# Variants of a minibinder against L-fucose mutarotase

The target is L-fucose mutarotase: MPLKGVPAILTPQLLSVLASMGHADELLIADANFPASSQGVPTVLHMPGSSATELLEAILKLFPLDSFEATQATIMKQVHSDEDAPIVKEFQGILDNSYQTSDGATVHAGLERLERFAFYKRSKTVYAIISSGETRLYGNIIIKKGVIDGAGKTVIV

The starting binder: SERAAYEAVKKSFQDQFNAVLAKAKAAKTYEDKAAYAKELAKIQRKFKDDLPNFSPGFYVEGLAVHNAYRRIFEDQALELAELKKQ

The predicted pose of the binder on its target:
Amino acid sequence: MPLKGVPAILTPQLLSVLASMGHADELLIADANFPASSQGVPTVLHMPGSSATELLEAILKLFPLDSFEATQATIMKQVHSDEDAPIVKEFQGILDNSYQTSDGATVHAGLERLERFAFYKRSKTVYAIISSGETRLYGNIIIKKGVIDGAGKTVIV
Amino acid sequence: SERAAYEAVKKSFQDQFNAVLAKAKAAKTYEDKAAYAKELAKIQRKFKDDLPNFSPGFYVEGLAVHNAYRRIFEDQALELAELKKQ
């Protein structure tokens, strides 16, 4: 059953993961091809009915991005191109829409771009992996949890 | 030894963090405190990124150290949020 103000896509298990994460903990939203269960991360949630962009958008309604790092999210670089994979533009737009100062001004979220094997290495240290049904290639994104102040707003520095 | 290598990495992290933390606490402006907080975040990132180079036992020990310092960092972040309201 959904909750007021909480996207229905956020299952009880996913909500528990999001609430349990501390500052600087990372969450990987992985595409369908990513080897989520073989990274050694204790918490892997399988959500094949949802795309990575649907999950990201829903999660970011509740999840504060970490403003203390130069980049708020990490994506995987294409192996055979210096261009961003097409999905990265959607990720950027979703991040920017949720990453706002307390006065409502948008702040462009920084993206860290990691080569594929470096991305796999980073993924081994995340708090949890959400294995999505995203079929677009390079549909993987890591986000880092920031700090919420006493008024319930994301701390932006 | 692996213990010696781990202790060196841990000590380097703790020394750098504590030195920058002292500067963050002494800083008088929002801008200076924010800059030091970002520096603390880089130091924490480096330490966490180094932990997978160690065997599982040291990895677990290192995560406990990282998590203890995360609580200290969170206090600085909340102080910054309060200072910004002024």
């Amino acid at each position: 059953m959904p909750l007021k103000g909480v996207p229905a896509i956020l299952t009880p298990q996913l909500l528990s993961v999001l609430a349990s994460m501390g500052h600087a903990d990372e969450l990987l939203i992985a595409d369908a091809n990513f080897p989520a269960s073989s990274q050694g991360v204790p918490t892997v949630l399988h959500m094949p009915g949802s795309s990575a962009t649907e999950l990201l958008e829903a999660i970011l309604k509740l999840f504060p991005l970490d403003s203390f790092e130069a980049t708020q999210a990490t994506i995987m670089k294409q192996v055979h191109s210096d261009e961003d994979a097409p999905i990265v533009k959607e990720f950027q737009g979703i991040l920017d829409n949720s990453y706002q100062t307390s006065d409502g001004a948008t702040v462009h979220a920084g993206l860290e771009r990691l080569e594929r094997f470096a991305f796999y290495k980073r993924s081994k240290t995340v708090y949890a992996i959400i294995s999505s049904g995203e079929t677009r290639l390079y549909g993987n994104i890591i986000i880092k949890k920031g700090v919420i102040d006493g008024a319930g707003k994301t701390v932006i520095v | 030894s692996e213990r010696a290598a781990y202790e060196a990495v841990k000590k380097s992290f703790q020394d750098q963090f504590n030195a920058v933390l002292a500067k963050a606490k002494a800083a008088k402006t929002y801008e200076d405190k924010a800059a030091y907080a970002k520096e603390l975040a880089k130091i924490q990132r480096k330490f966490k990124d180094d932990l997978p180079n160690f065997s599982p036992g040291f990895y677990v020990e290192g995560l406990a150290v990282h998590n203890a310092y995360r609580r200290i960092f969170e206090d600085q972040a909340l102080e910054l949020a309060e200072l910004k309201k002024q």

Nobody has measured binding here; every structure and every effect described is a computed prediction.

## Step 1: A34M

What A34M does, basically, is leave predicted binding as it was. On the binder's helix 2, A34 only grazes target V157, and the longer methionine reaches over to lie against it. Elsewhere, binder K48 gains a salt bridge to target D25, while binder D49 loses its bridge to target R122. With no net benefit, we keep the starting design.

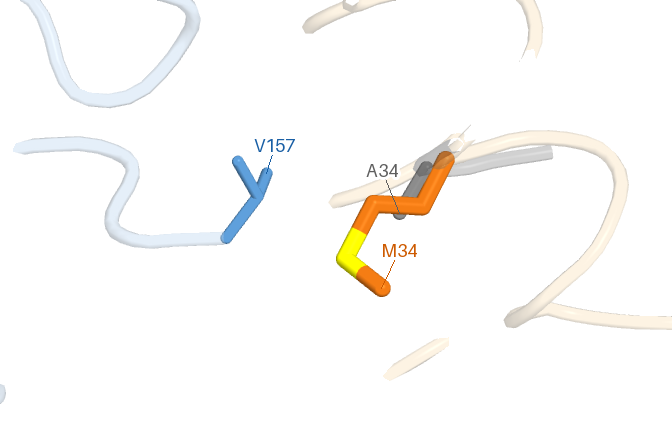
A34M beside target V157, with the old side chain in gray, the new one in orange and the target in blue. Here and below, any dashes link polar atoms that lie close in one sampled model; the text goes by what most predictions agree on, which may be fewer bonds.

## Step 2: F73E+A77M

The F73E+A77M change seems to hurt predicted binding badly. Both positions are on the binder's helix 3, where F73 rests against target H23 and F68, and A77 against target F68 and V147. The variant cannot be placed reliably, so there are no new contacts to read. A charge in this largely nonpolar patch could be costly, as could extra bulk at position 77, but we cannot separate the two.

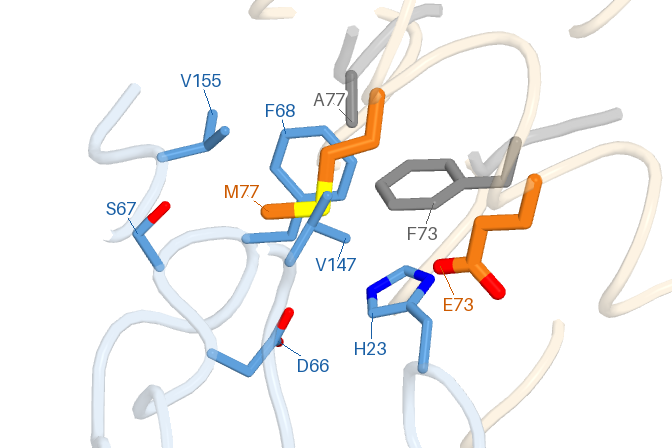
F73E+A77M among target residues including H23, F68 and V147.

## Step 3: E74P

The E74P form of the binder is predicted to grip the target far less tightly. Binder E74, on helix 3, leans on target H23 and hydrogen-bonds to its backbone. Proline cannot make that bond and tends to distort a helix, which may be why the variant finds no convincing position on the target.

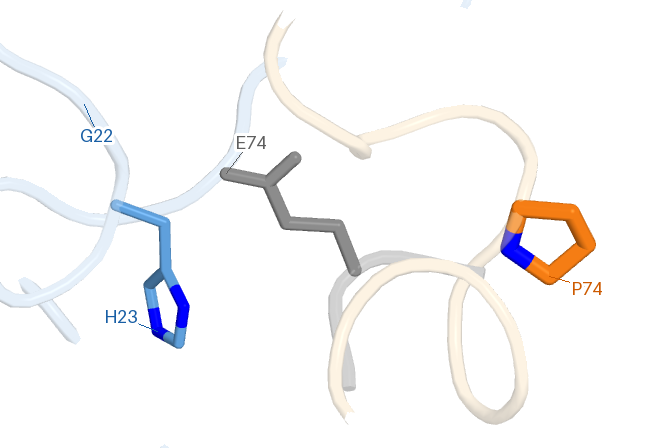
E74P laid onto the earlier design's pose, near target G22 and H23.

## Step 4: R70H+F73E

What R70H+F73E does is sharply reduce predicted binding. Binder R70, on helix 3, lies along target G22 and H23 and forms a salt bridge with target D25. Histidine is shorter and mostly neutral, and glutamate at 73 again removes the ring that meets target H23 and F68. The modelled complex is too uncertain to interpret, though F73E, shared with step 2, is the natural suspect.

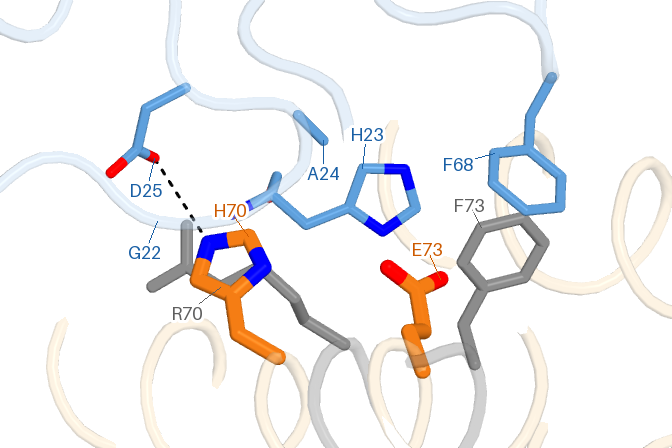
R70H+F73E with target G22, H23, A24, D25 and F68.

## Step 5: A41K+F73M

The A41K+F73M change seems to do serious harm to modelled binding. Binder A41 on helix 2 and F73 on helix 3 both touch target F68, and with the swaps no dependable arrangement emerges. Lysine may crowd that ring, or methionine may be a poor substitute for a flat aromatic face.

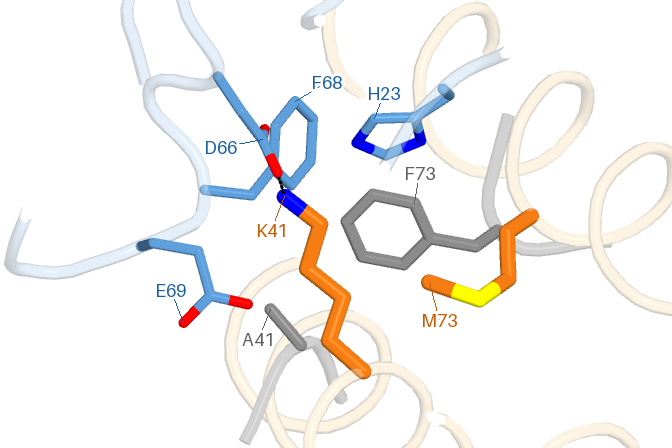
A41K+F73M with target H23, D66, F68 and E69.

## Step 6: Y30F+Y59G

The Y30F+Y59G form is expected to hold the target much more loosely. Binder Y30, on helix 2, hydrogen-bonds to the backbone of target I156, and phenylalanine lacks the hydroxyl for that. Binder Y59 only brushes target K124 and T125, but glycine there could loosen helix 3. Either might matter, and the variant's placement is too doubtful to tell us more.

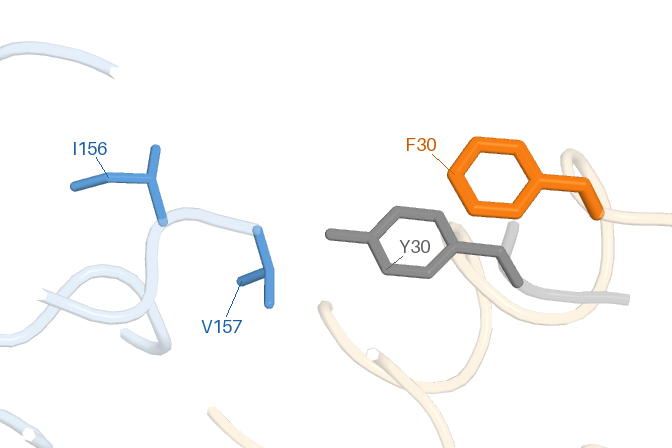
Y30F, with the variant laid onto the earlier design's pose, beside target I156 and V157.

## Step 7: R45H

What R45H does, basically, is leave computed binding unchanged. Binder R45, on helix 2, forms salt bridges with target E26 and E69, but it also lies against target R122 and near K144, both positive like itself. Histidine instead hydrogen-bonds to target E69 and K144, so lost attraction and relieved repulsion may roughly cancel. The starting sequence is still the best design so far.

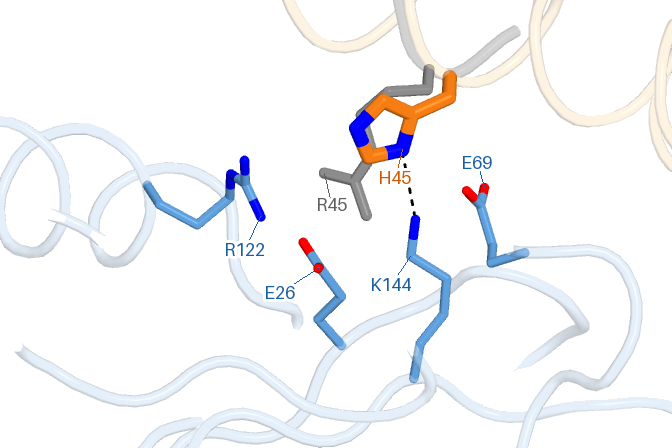
R45H among target E26, E69, R122 and K144.

## Step 8: Y59R

The Y59R change seems to help predicted binding a great deal. Where tyrosine on helix 3 hardly reaches target K124 and T125, arginine settles against T125. On helix 2, binder K48 gains a hydrogen bond to the backbone of target A24 and a salt bridge to target E26, and binder P52 now meets target K121.

The arginine sits near the like charge of target K124, so simple charge pairing is an unlikely explanation. My reading is that its long, flexible side chain lets both helices seat more closely. This becomes the best design so far.

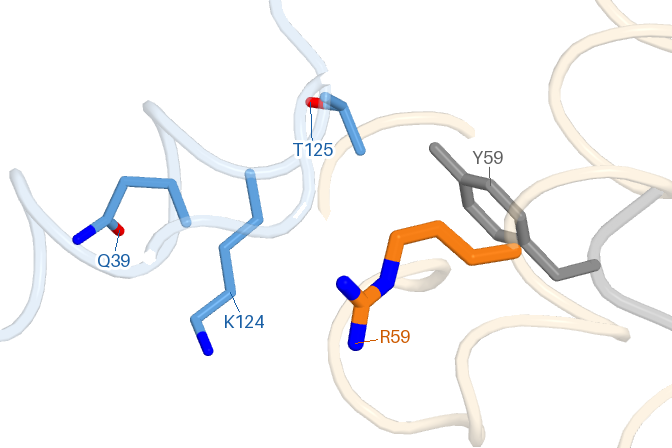
Y59R near target Q39, K124 and T125.

## Step 9: L51S+F73A

The L51S+F73A form has a far weaker predicted grip than the best design so far. On helix 2, binder L51 just skims target T125, and serine makes no lasting contact. Alanine at 73 loses target F68 and keeps only a trace of contact with H23. Binder R59 and L63 also come away from target T125. Losing the ring looks like the larger injury, but L51S may contribute.

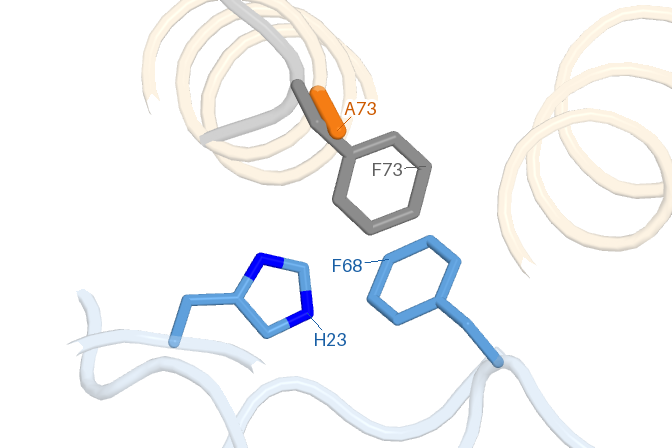
F73A beside target H23 and F68.

## Step 10: R59E

What R59E does is cut predicted binding severely. You might expect glutamate to pair with target K124, yet it makes no stable contact with the target. The arginine's contact with target T125 goes, and binder P52 loses touch with target K124. Reach and shape apparently count for more here than the nearest charge, and we keep R59.

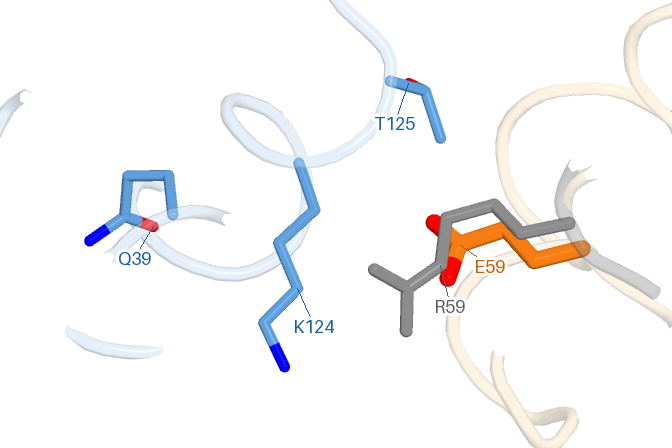
R59E near target Q39, K124 and T125.

## Step 11: P52D

The P52D change seems to be very damaging to modelled binding. On helix 2, binder P52 nestles against target K121, K124 and T125, whereas aspartate only brushes T125. The loss spreads along the helix: binder R45 and K48 stop resting on target R122 and T125 respectively, and binder D49 loses its salt bridge to R122. Despite the lysines, this spot probably favors a nonpolar group over a carboxylate that must shed water to fit.

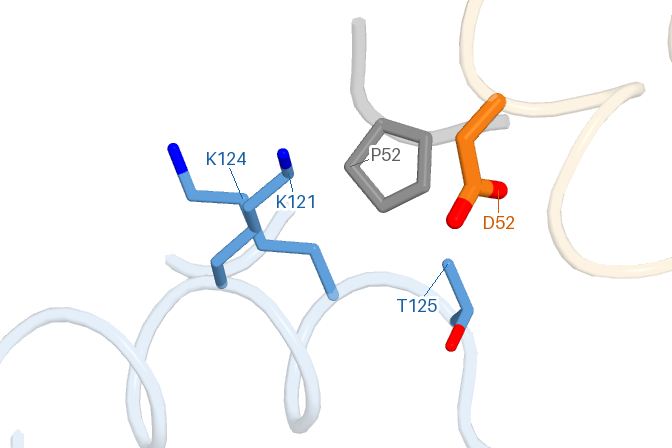
P52D facing target K121, K124 and T125.

## Step 12: R70G+R71K

The R70G+R71K form is predicted to grip the target more tightly. On helix 3, glycine gives up R70's salt bridge to target D25 and its close fit against G22 and H23, leaving just a light touch on H23. Binder R71 has no persistent partner, while lysine there grazes target S20, G22 and H23.

Those local contacts hardly explain a gain. Elsewhere, though, binder Q44 now hydrogen-bonds to the backbone and side chain of target H23, and binder V60 meets target P42, while binder R45, K48 and P52 ease off target R122, T125 and K124 respectively. Removing the bulky R70 may let the binder settle differently around H23, but neither swap is tested alone. Both are carried forward.

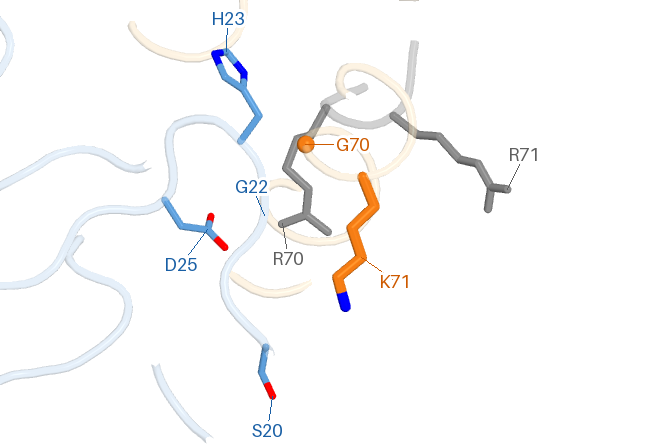
R70G+R71K with target S20, G22, H23 and D25.

## Step 13: K48R

What K48R does, basically, is reduce predicted binding by a wide margin. The lysine on helix 2 hydrogen-bonds to the backbone of target A24 and pairs with target E26, and arginine holds neither. The binder shifts, its Q44 losing the bonds to target H23 and its K38 leaving target V157. Since the charge is the same, the broader guanidinium group presumably does not fit where lysine's compact tip does.

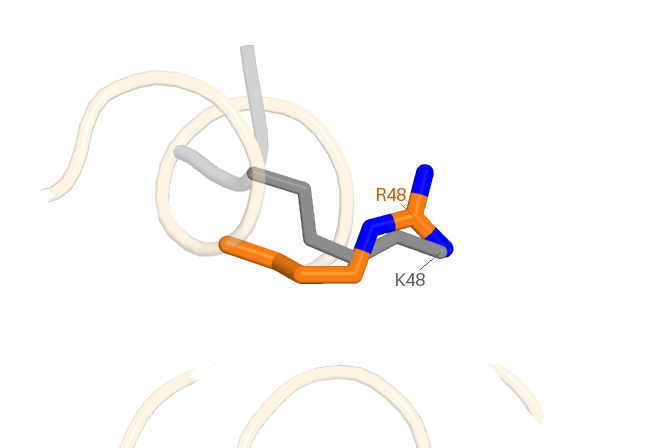
K48R with the old binder laid onto the new pose, and no target residue near enough to draw.

## Step 14: F73V+E74S

The F73V+E74S change seems to hurt computed binding. Binder F73 now spans target H23, F68 and V147, and valine reaches only H23. Serine at 74 touches H23 too, but lacks the glutamate's bond to its backbone and contact with target V147.

Binder R45 and K48 return to target R122 and T125, and the backbone of binder G70 bonds to H23. Against that, binder Q44 loses its H23 bonds and R59 slips off target K124. The shorter side chains probably leave this patch underfilled, though either swap could be responsible. We keep neither.

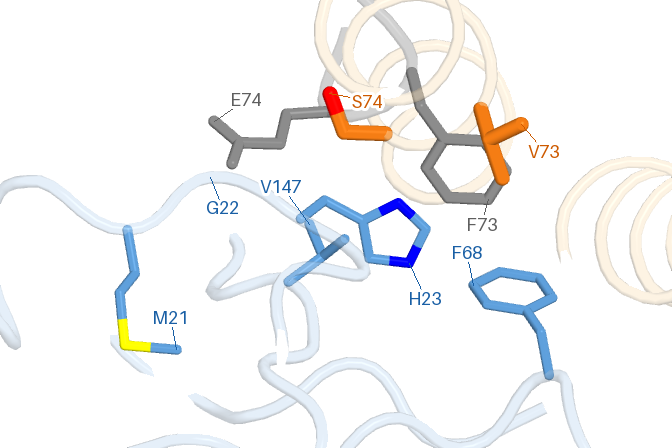
F73V+E74S among target residues including H23, F68 and V147.

## Step 15: P52A

The P52A form is expected to hold the target more firmly. Alanine keeps the contact with target K121 and gives up T125. Along the same helix, binder Q44 now lies against target A24, R45 rests on target R122, and N53 hydrogen-bonds to target K121. Unlike aspartate, alanine keeps the position nonpolar, and it suits a helix better than proline, which may help its neighbors line up. This is the new best design so far.

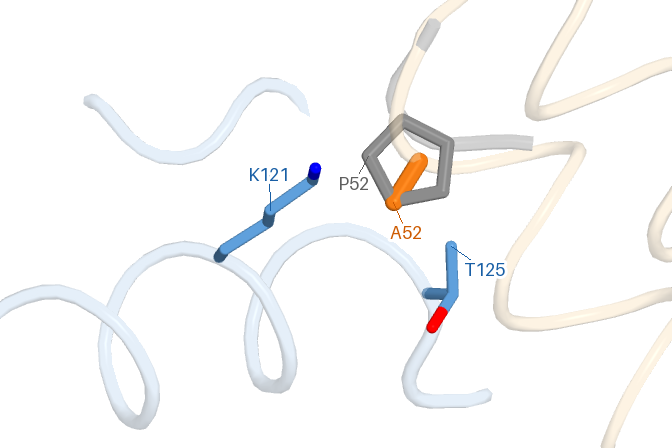
P52A beside target K121 and T125.

## Step 16: V60E

What V60E does is leave predicted binding about where it was. Valine on the binder's helix 3 sits against target P42, and so does glutamate, perhaps using its methylene groups while the charge stays in water. We keep V60.

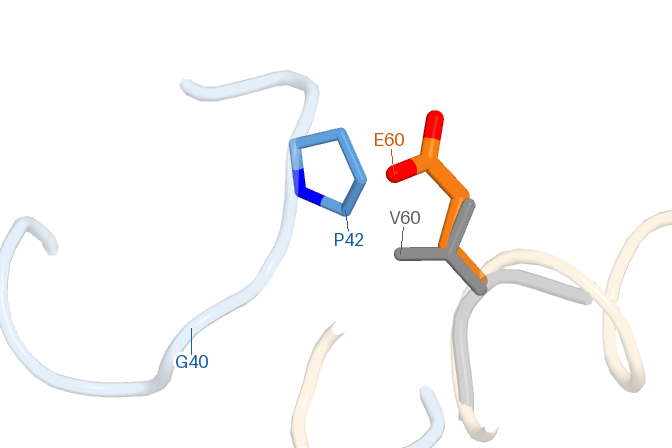
V60E near target G40 and P42.

## The final design

The best design overall carries P52A+Y59R+R70G+R71K and is predicted to bind far better than the start, with a confidently modelled interface.

Its sequence: SERAAYEAVKKSFQDQFNAVLAKAKAAKTYEDKAAYAKELAKIQRKFKDDLANFSPGFRVEGLAVHNAYGKIFEDQALELAELKKQ

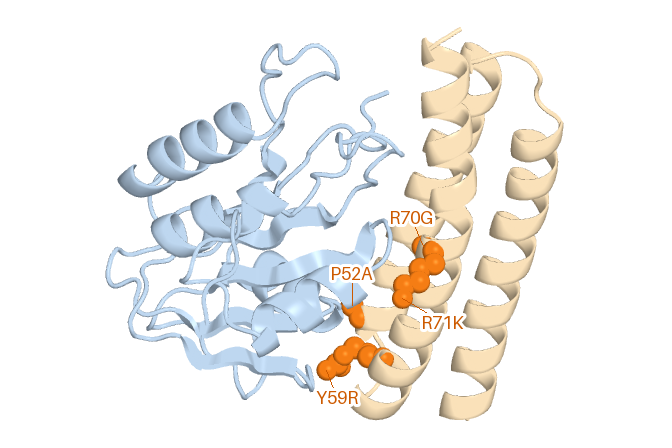
The whole final complex, with the target pale blue, the binder pale orange and the side chains that differ from the start as orange spheres.

## What this target wants from a binder

The predictions favor a nonpolar surface around target F68, formed by binder A37, A41, F73, A77, L80 and the stem of K38. Phenylalanine at 73, which also covers target H23 and V147, looks central: every variant replacing it fares worse, although each carries another swap. Small side chains at 41 and 77 are the safer choice, on similarly indirect evidence.

Along target H23 to E26, they favor well-placed polar groups. Binder Q44 and E74 bond to H23, binder H66 and N67 to D25, and a lysine at 48 links the A24 backbone with E26. Beside this stretch, binder G70 and K71 are favored as a pair over the arginines.

Near target K121 to T125, they favor alanine at binder position 52 and arginine at 59, which in the final model lies against target K124 and bonds to the backbones of target Q39 and K124. Binder positions 34, 45 and 60 tolerate the swaps tried.

The predictions argue against acids at binder positions 52 and 59, however inviting the target's lysines look, and against proline at 74 or arginine at 48.